# Sequence changes in a minibinder against a Fructobacillus DUF4325 protein

The target was a DUF4325 domain-containing protein from Fructobacillus, or possibly one domain of it. The site comprised helices and adjoining loops bearing hydrophobic, polar and charged side chains.

Target sequence: MTKTINLSFGPNTYGLAGVTEGKETFKKQVEPLITQEMLNSTAPITIQFPDSIVIIGISFWDGFSEELINTVGYDGIAERIHFVTSSERLTQELYDYMI

Starting minibinder, 94 residues: NRLRKNLKKRFIQYVMGNPEFPPVLKVFIKGALNFLDKTAKEAPKLLKDAEKKVLEGLEKLKKKAEKEGDETTQKNVLILVTIVPDFVAVKQRQ

In silico complex, binder last:
């Protein structure tokens, strides 16, 4: 069964920036929902950004992805983690940031 | 990586390809990112001061949009307020 984690931000938030903000978003909204059973599984995990977010800064991604990699491993991001955003272009940018 | 090296071009392309950005914001941000990029290369100790001046310019544009009731421009300024510090943070790490 695919697990979907829906991220939330404040009502006037259209872009994400800041290494600390990225780390805190992962630790507050993603990490508590990832179980050891999920980590031992091959099931995909979907991380969904709200449609209001139209740009994700590299600094936010740096903080968020550092914590994500520590949790699921670098190859885990490419193979198990599915990002959903407001557009295909933004989603592709997240995958492009990983390299 | 190469995406980080081309950050200025990426942000300019995003703004220029978005029809909701009025011409005044497109002109402003193109000039602002060029200014910040040049400052980072030629006078890096002044980069935070340059960032502050850009953000002050965006605040003036937002206040003008508020006075005119232009909610679309207000939203778009908030997007640019995100882009500018992210650009500066990346340049400081290079």
């Amino acid at each position: 069964m695919t697990k979907t984690i829906n991220l939330s931000f404040g009502p006037n938030t259209y872009g994400l920036a800041g290494v600390t903000e990225g780390k805190e978003t992962f630790k507050k909204q993603v990490e508590p929902l990832i179980t050891q059973e999920m980590l031992n599984s091959t099931a995909p995990i979907t991380i969904q950004f709200p449609d209001s977010i139209v740009i994700i800064g590299i600094s936010f991604w740096d903080g968020f992805s550092e914590e994500l990699i520590n949790t699921v491993g670098y190859d885990g991001i490419a193979e198990r983690i599915h990002f959903v955003t407001s557009s295909e272009r933004l989603t592709q940018e997240l995958y492009d940031y990983m390299i | 990586n190469r995406l980080r090296k081309n950050l200025k071009k990426r942000f300019i392309q995003y703004v220029m390809g978005n029809p909701e950005f009025p011409p005044v914001l497109k002109v402003f941000i193109k000039g602002a990112l060029n200014f910040l990029d040049k400052t980072a290369k030629e006078a890096p100790k002044l980069l935070k001061d340059a960032e502050k001046k850009v953000l002050e310019g965006l605040e003036k544009l937002k206040k003008k949009a508020e006075k005119e009731g232009d909610e679309t421009t207000q939203k778009n300024v908030l997007i640019l307020v995100t882009i500018v510090p992210d650009f500066v943070a990346v340049k400081q790490r290079q």

All structures and outcomes were computed predictions of the interface, and none was tested by experiment. Each mutant was made from, and compared with, the best design so far.

1. F11S with V77I lowered predicted affinity. The changes removed an aromatic ring from binder helix 1 and enlarged a hydrophobic side chain in helix 4. Neither the starting design nor the mutant could be placed reliably on the target, so contacts offered no explanation.

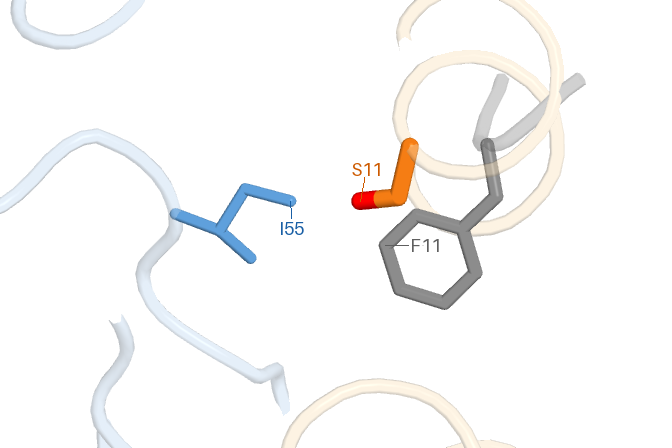
F11S near target I55, with the old side chain gray, the new one orange and the target residue blue. Only one of the repeated predictions is pictured each time, with dashes for its possible hydrogen bonds; the text counts only contacts that most of the models share.

2. With N1Y and R4H, the modelled interaction got weaker. The binder gained a ring at its N terminus and lost a long, positive side chain from helix 1. Its placement remained uncertain.

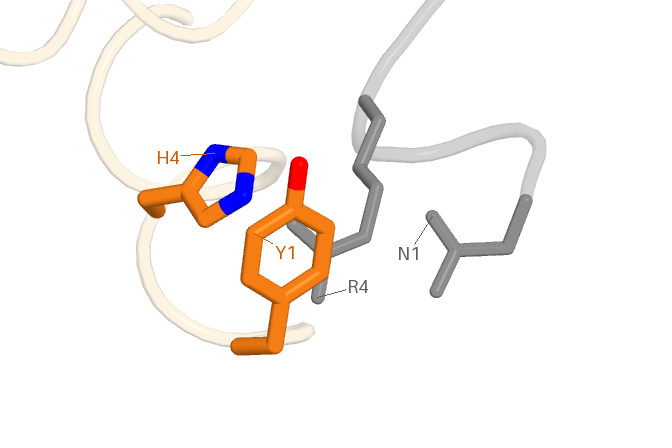
R4H and N1Y, with the old binder laid onto the new pose and no target residue close enough to draw.

3. L3F and D86Q were expected to hurt. They added bulk to helix 1 and removed a negative charge from helix 4, again without a dependable arrangement to interpret.

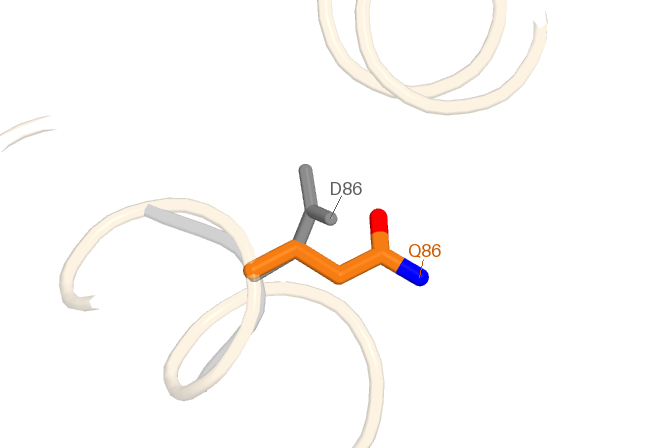
D86Q, with the old binder overlaid on the new pose and no target residue within drawing range.

4. Predicted affinity was lower for N1I with D86L. Both changes exchanged polar side chains for hydrophobic ones, but the added hydrophobicity gave the binder no defined position on the target. The starting design was retained.

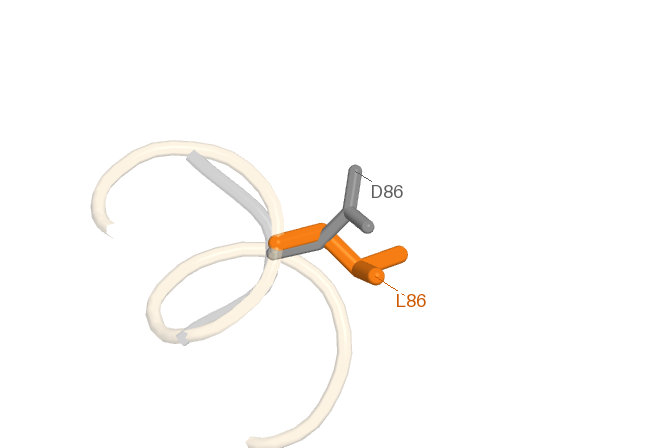
D86L, with the old binder superimposed on the new pose and no target residue near enough to show.

5. L3A with A89D raised predicted affinity, and both were carried forward. The binder now had a well-defined position, with its A3 against target Y97 and its D89 touching and hydrogen-bonding to target S59. Alanine may have fitted beside the ring more easily than leucine, while aspartate offered the serine a partner that alanine could not. Their contributions were not separated.

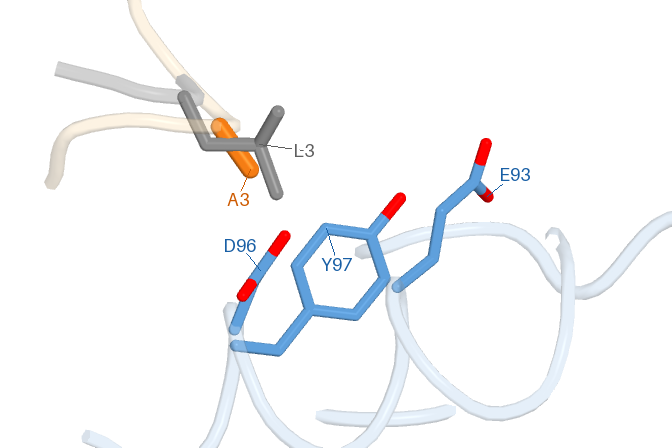
L3A beside target E93, D96 and Y97.

6. D86Q made predicted affinity fall sharply. Binder D86 had rested against target A17 and G57, hydrogen-bonding to the backbone of I58 and S59 and to the S59 side chain. With glutamine, the binder could no longer be placed reliably. A short carboxylate suits the exposed backbone NH groups at the start of a helix, and the longer, neutral amide probably could not reproduce that fit.

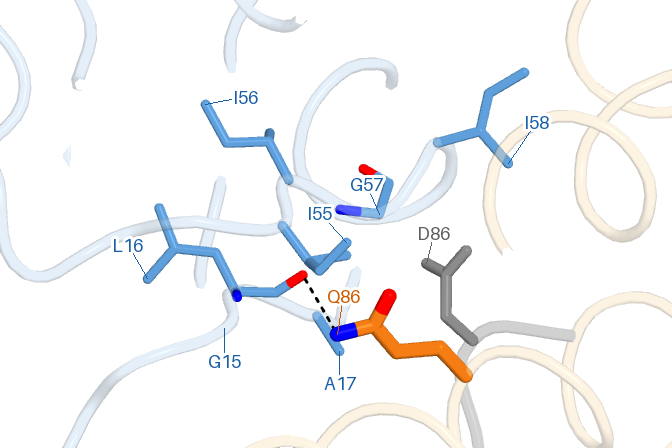
D86Q among target residues including A17, G57 and I58.

7. K53L and V81I were expected to help, and entered the best design so far. Neither binder position, in helices 3 and 4 respectively, touched the target consistently before or after. Elsewhere, binder Y14 gained contact with target R89. The benefit may have been indirect, perhaps through the packing of the binder's own helices.

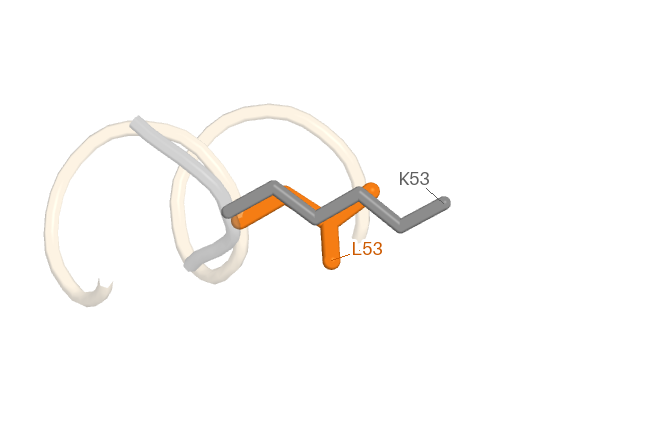
K53L, with no target residue close enough to draw.

8. The modelled interaction weakened with R4I and K75R. Binder R4 had lain against target I58, formed a salt bridge with D62 and hydrogen-bonded to the Y97 backbone, while binder K75 had touched target Y14. The mutant had no reliable placement. Isoleucine cannot make arginine's polar contacts, a plausible cause, although R4I was not tested alone.

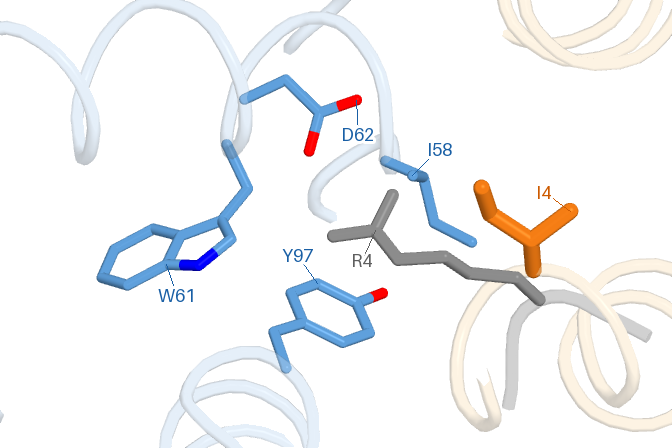
R4I near target I58, W61, D62 and Y97.

9. For T82H with D89L, predicted affinity was much lower. Binder T82 had fitted against the target loop at G15 and L16, and binder D89 had hydrogen-bonded to target S59. Afterwards the arrangement became uncertain. Histidine may have crowded the loop, and leucine had no polar group to offer the serine.

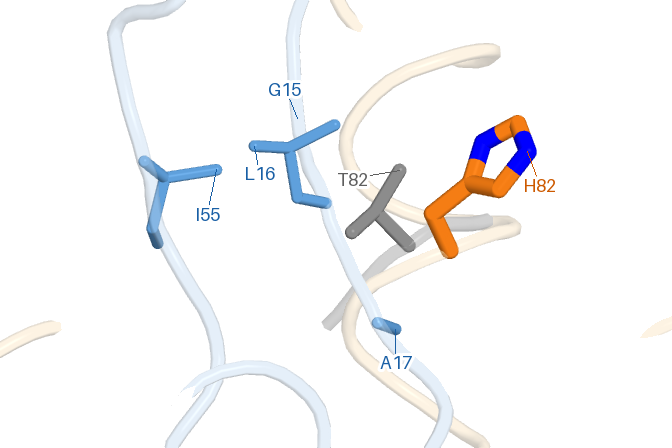
T82H with target G15, L16, A17 and I55, the mutant laid onto the earlier design's pose.

10. F11Y and I79F were expected to hurt considerably. Binder F11 had contacted target I55, and binder I79 had sat against target Y14 and V54. The mutant lacked a dependable position, suggesting that this hydrophobic patch could not accommodate the added hydroxyl, the larger side chain at 79, or both.

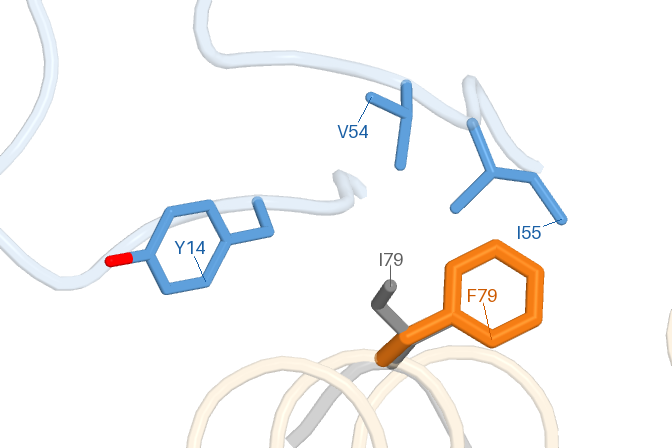
I79F beside target Y14, V54 and I55.

11. Predicted affinity fell with K75R and L78M. Arginine preserved lysine's contact with target Y14, but methionine only grazed target N12 and Y14, where leucine had sat against the ring. Binder R10 also lost its packing and salt bridge with target E93. Branched leucine probably fitted better than flexible methionine. That the binder stayed in place with R75 also hinted that R4I had been the more disruptive change in mutant 8.

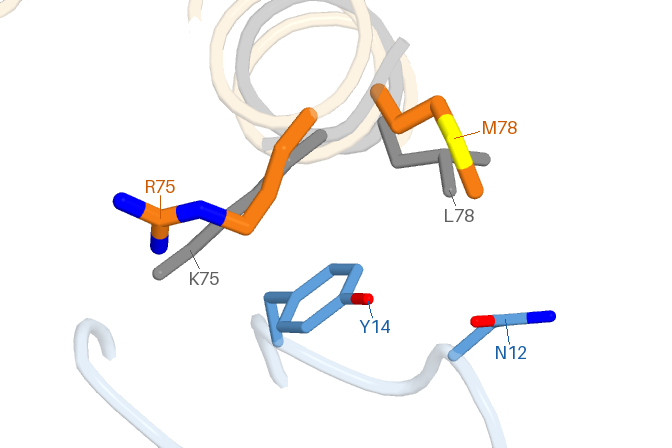
L78M and K75R near target N12 and Y14.

12. N1S with R10K gave a weaker modelled interaction. Binder N1 had touched target I99 and hydrogen-bonded to the backbone of D96, Y97 and I99, whereas serine merely brushed D96 and Y97. Binder K10 made a hydrogen bond to target Y97 but lacked arginine's packing and salt bridge with E93. Binder R4 also lost its bond to the target Y97 backbone, and binder Y14 its contact with target R89. Shorter reach may have mattered at either position.

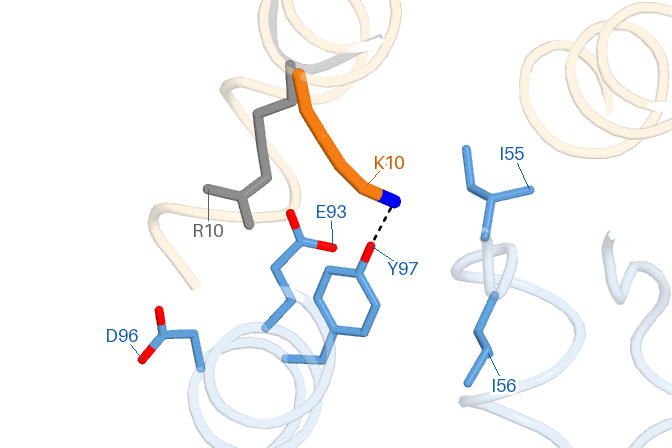
R10K among target residues including E93, D96 and Y97.

13. A3L and F11T lowered predicted affinity. Binder A3 and F11 had touched target Y97 and I55 respectively, and the mutant's placement was unresolved. Restored leucine may have crowded the tyrosine, or threonine may have been too small to cover the isoleucine.

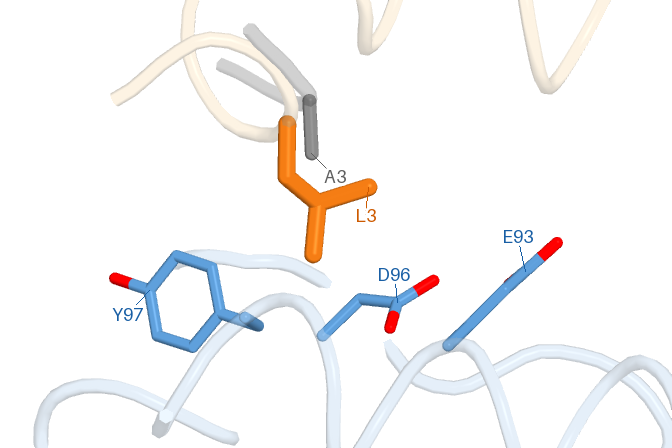
A3L beside target E93, D96 and Y97.

14. With Y14L and L78E, the modelled interaction became far weaker. Binder Y14 had lain against target I55 and R89, and binder L78 against the target's own Y14. No reliable arrangement remained. Losing a broad aromatic surface and putting a charge into a hydrophobic contact were both plausible causes.

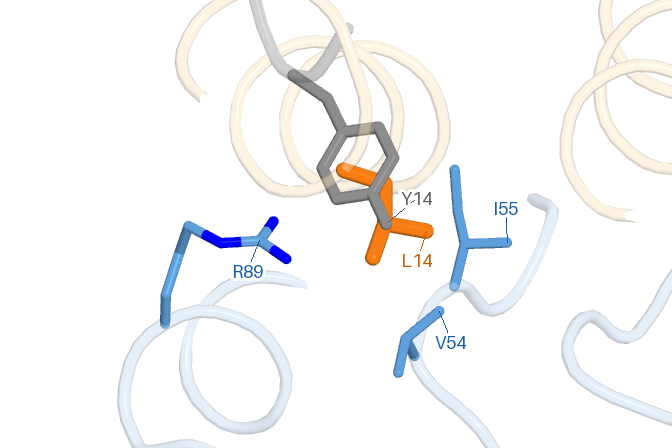
Binder Y14L with target V54, I55 and R89, the mutant overlaid on the earlier design's pose.

15. N1L was expected to hurt. Leucine made no lasting target contact, giving up asparagine's hydrogen bonds to the backbone of target D96, Y97 and I99. Binder R4 again lost its bond to the target Y97 backbone. Together with N1S, this suggested that the target's C-terminal end favored a polar partner of sufficient reach.

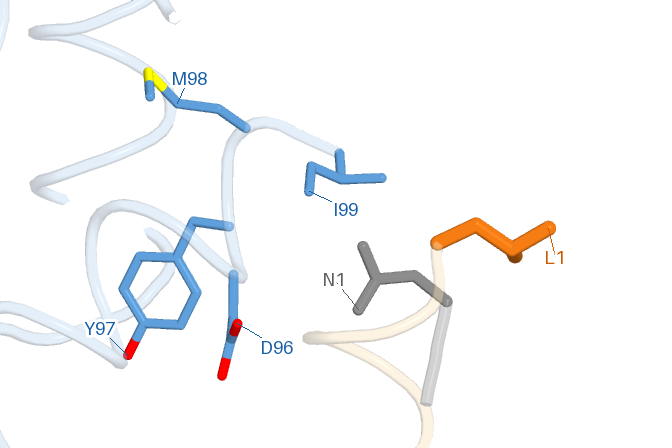
N1L near target D96, Y97, M98 and I99.

16. Predicted affinity fell steeply with R4I and D86Q. The changes removed the arginine paired with target D62 and the aspartate bonded to target I58 and S59, leaving the binder's position undefined. D86Q alone had already caused a large fall, so this revealed little about R4I.

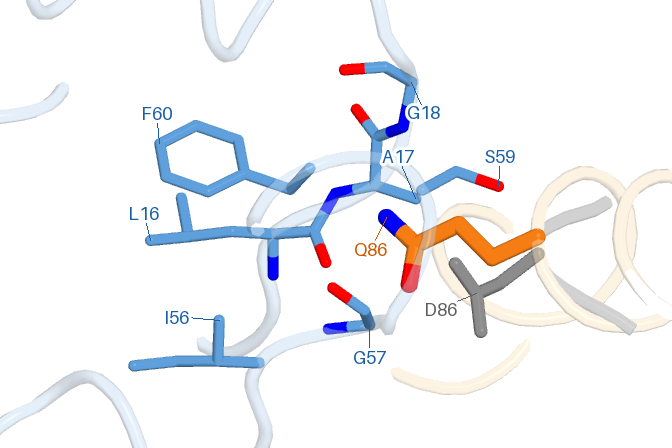
D86Q with target residues including A17, G57 and S59, the mutant laid onto the earlier design's pose.

17. P85K made the modelled interaction much stronger and was kept. The proline, in binder helix 4, had made no consistent target contact, and lysine only grazed target A17. Binder T82 gained contact with target I55, and binder R93 with target V19. Meanwhile, binder D89 and R93 lost hydrogen bonds to target S59, and binder R10 stopped packing against target E93. Proline disrupts helical hydrogen bonding, so its removal may have let helix 4 sit better on the site.

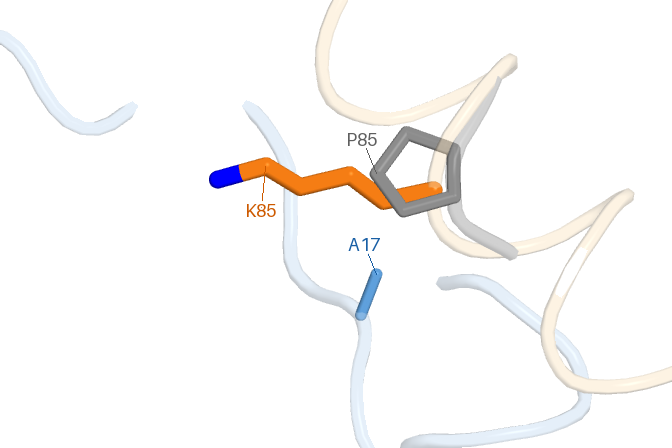
P85K beside target A17.

18. I83L with D89E left predicted affinity about the same and was not adopted. Binder L83 touched target I55 as isoleucine had. Binder E89 kept the contact with target S59, reached G18 and V19, and hydrogen-bonded to the V19 backbone, but approached the like charge of E21. Binder L7 lost contact with target I58, as did binder F11 and T82 with target I55. Gains and losses apparently cancelled.

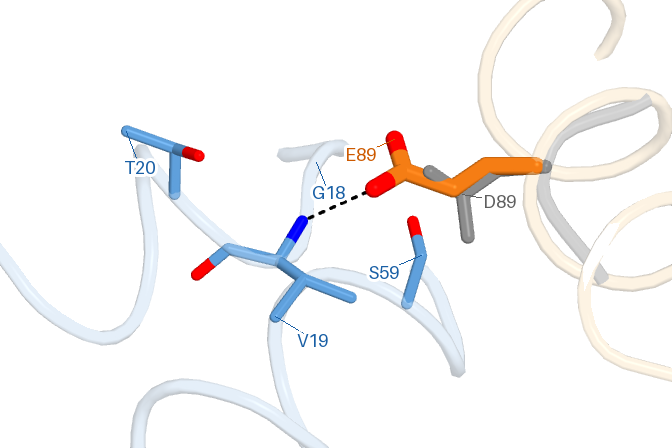
D89E near target G18, V19, T20 and S59.

The best design overall was mutant 17, carrying L3A, K53L, V81I, P85K and A89D. Its interface was confidently modelled, and its predicted affinity was far higher than at the start.

Final sequence: NRARKNLKKRFIQYVMGNPEFPPVLKVFIKGALNFLDKTAKEAPKLLKDAEKLVLEGLEKLKKKAEKEGDETTQKNVLILITIVKDFVDVKQRQ

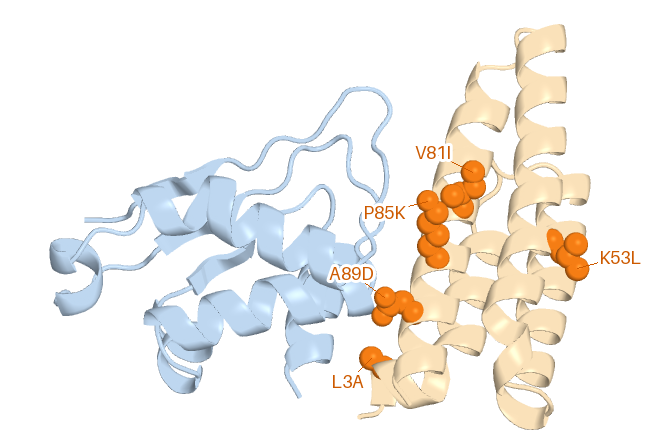
The final complex, with the target pale blue, the binder pale orange and side chains that differ from the start as orange spheres.

The predictions favored an interface carried by binder helices 1 and 4. The clearest preferences, from single changes, were for aspartate at 86 against target G57, I58 and S59, asparagine at 1 against the target's C-terminal backbone, and helix-compatible lysine instead of proline at 85.

Paired changes and contacts supported the rest more tentatively. They favored arginines at binder positions 4 and 10 facing target D62 and E93, a small residue at 3 beside target Y97, compact threonine at 82 against the loop, and either acidic residue at 89 near target S59. Binder R93 also paired with target D62. Hydrophobic coverage came from binder F11, Y14 and I83 on target I55, binder L78 and I79 on target Y14, and binder L7 and V90 on target I58. The predictions argued against replacing the polar anchors with hydrophobic residues, adding bulk at 3, 79 or 82, removing the rings at 11 and 14, or placing a negative charge at 78.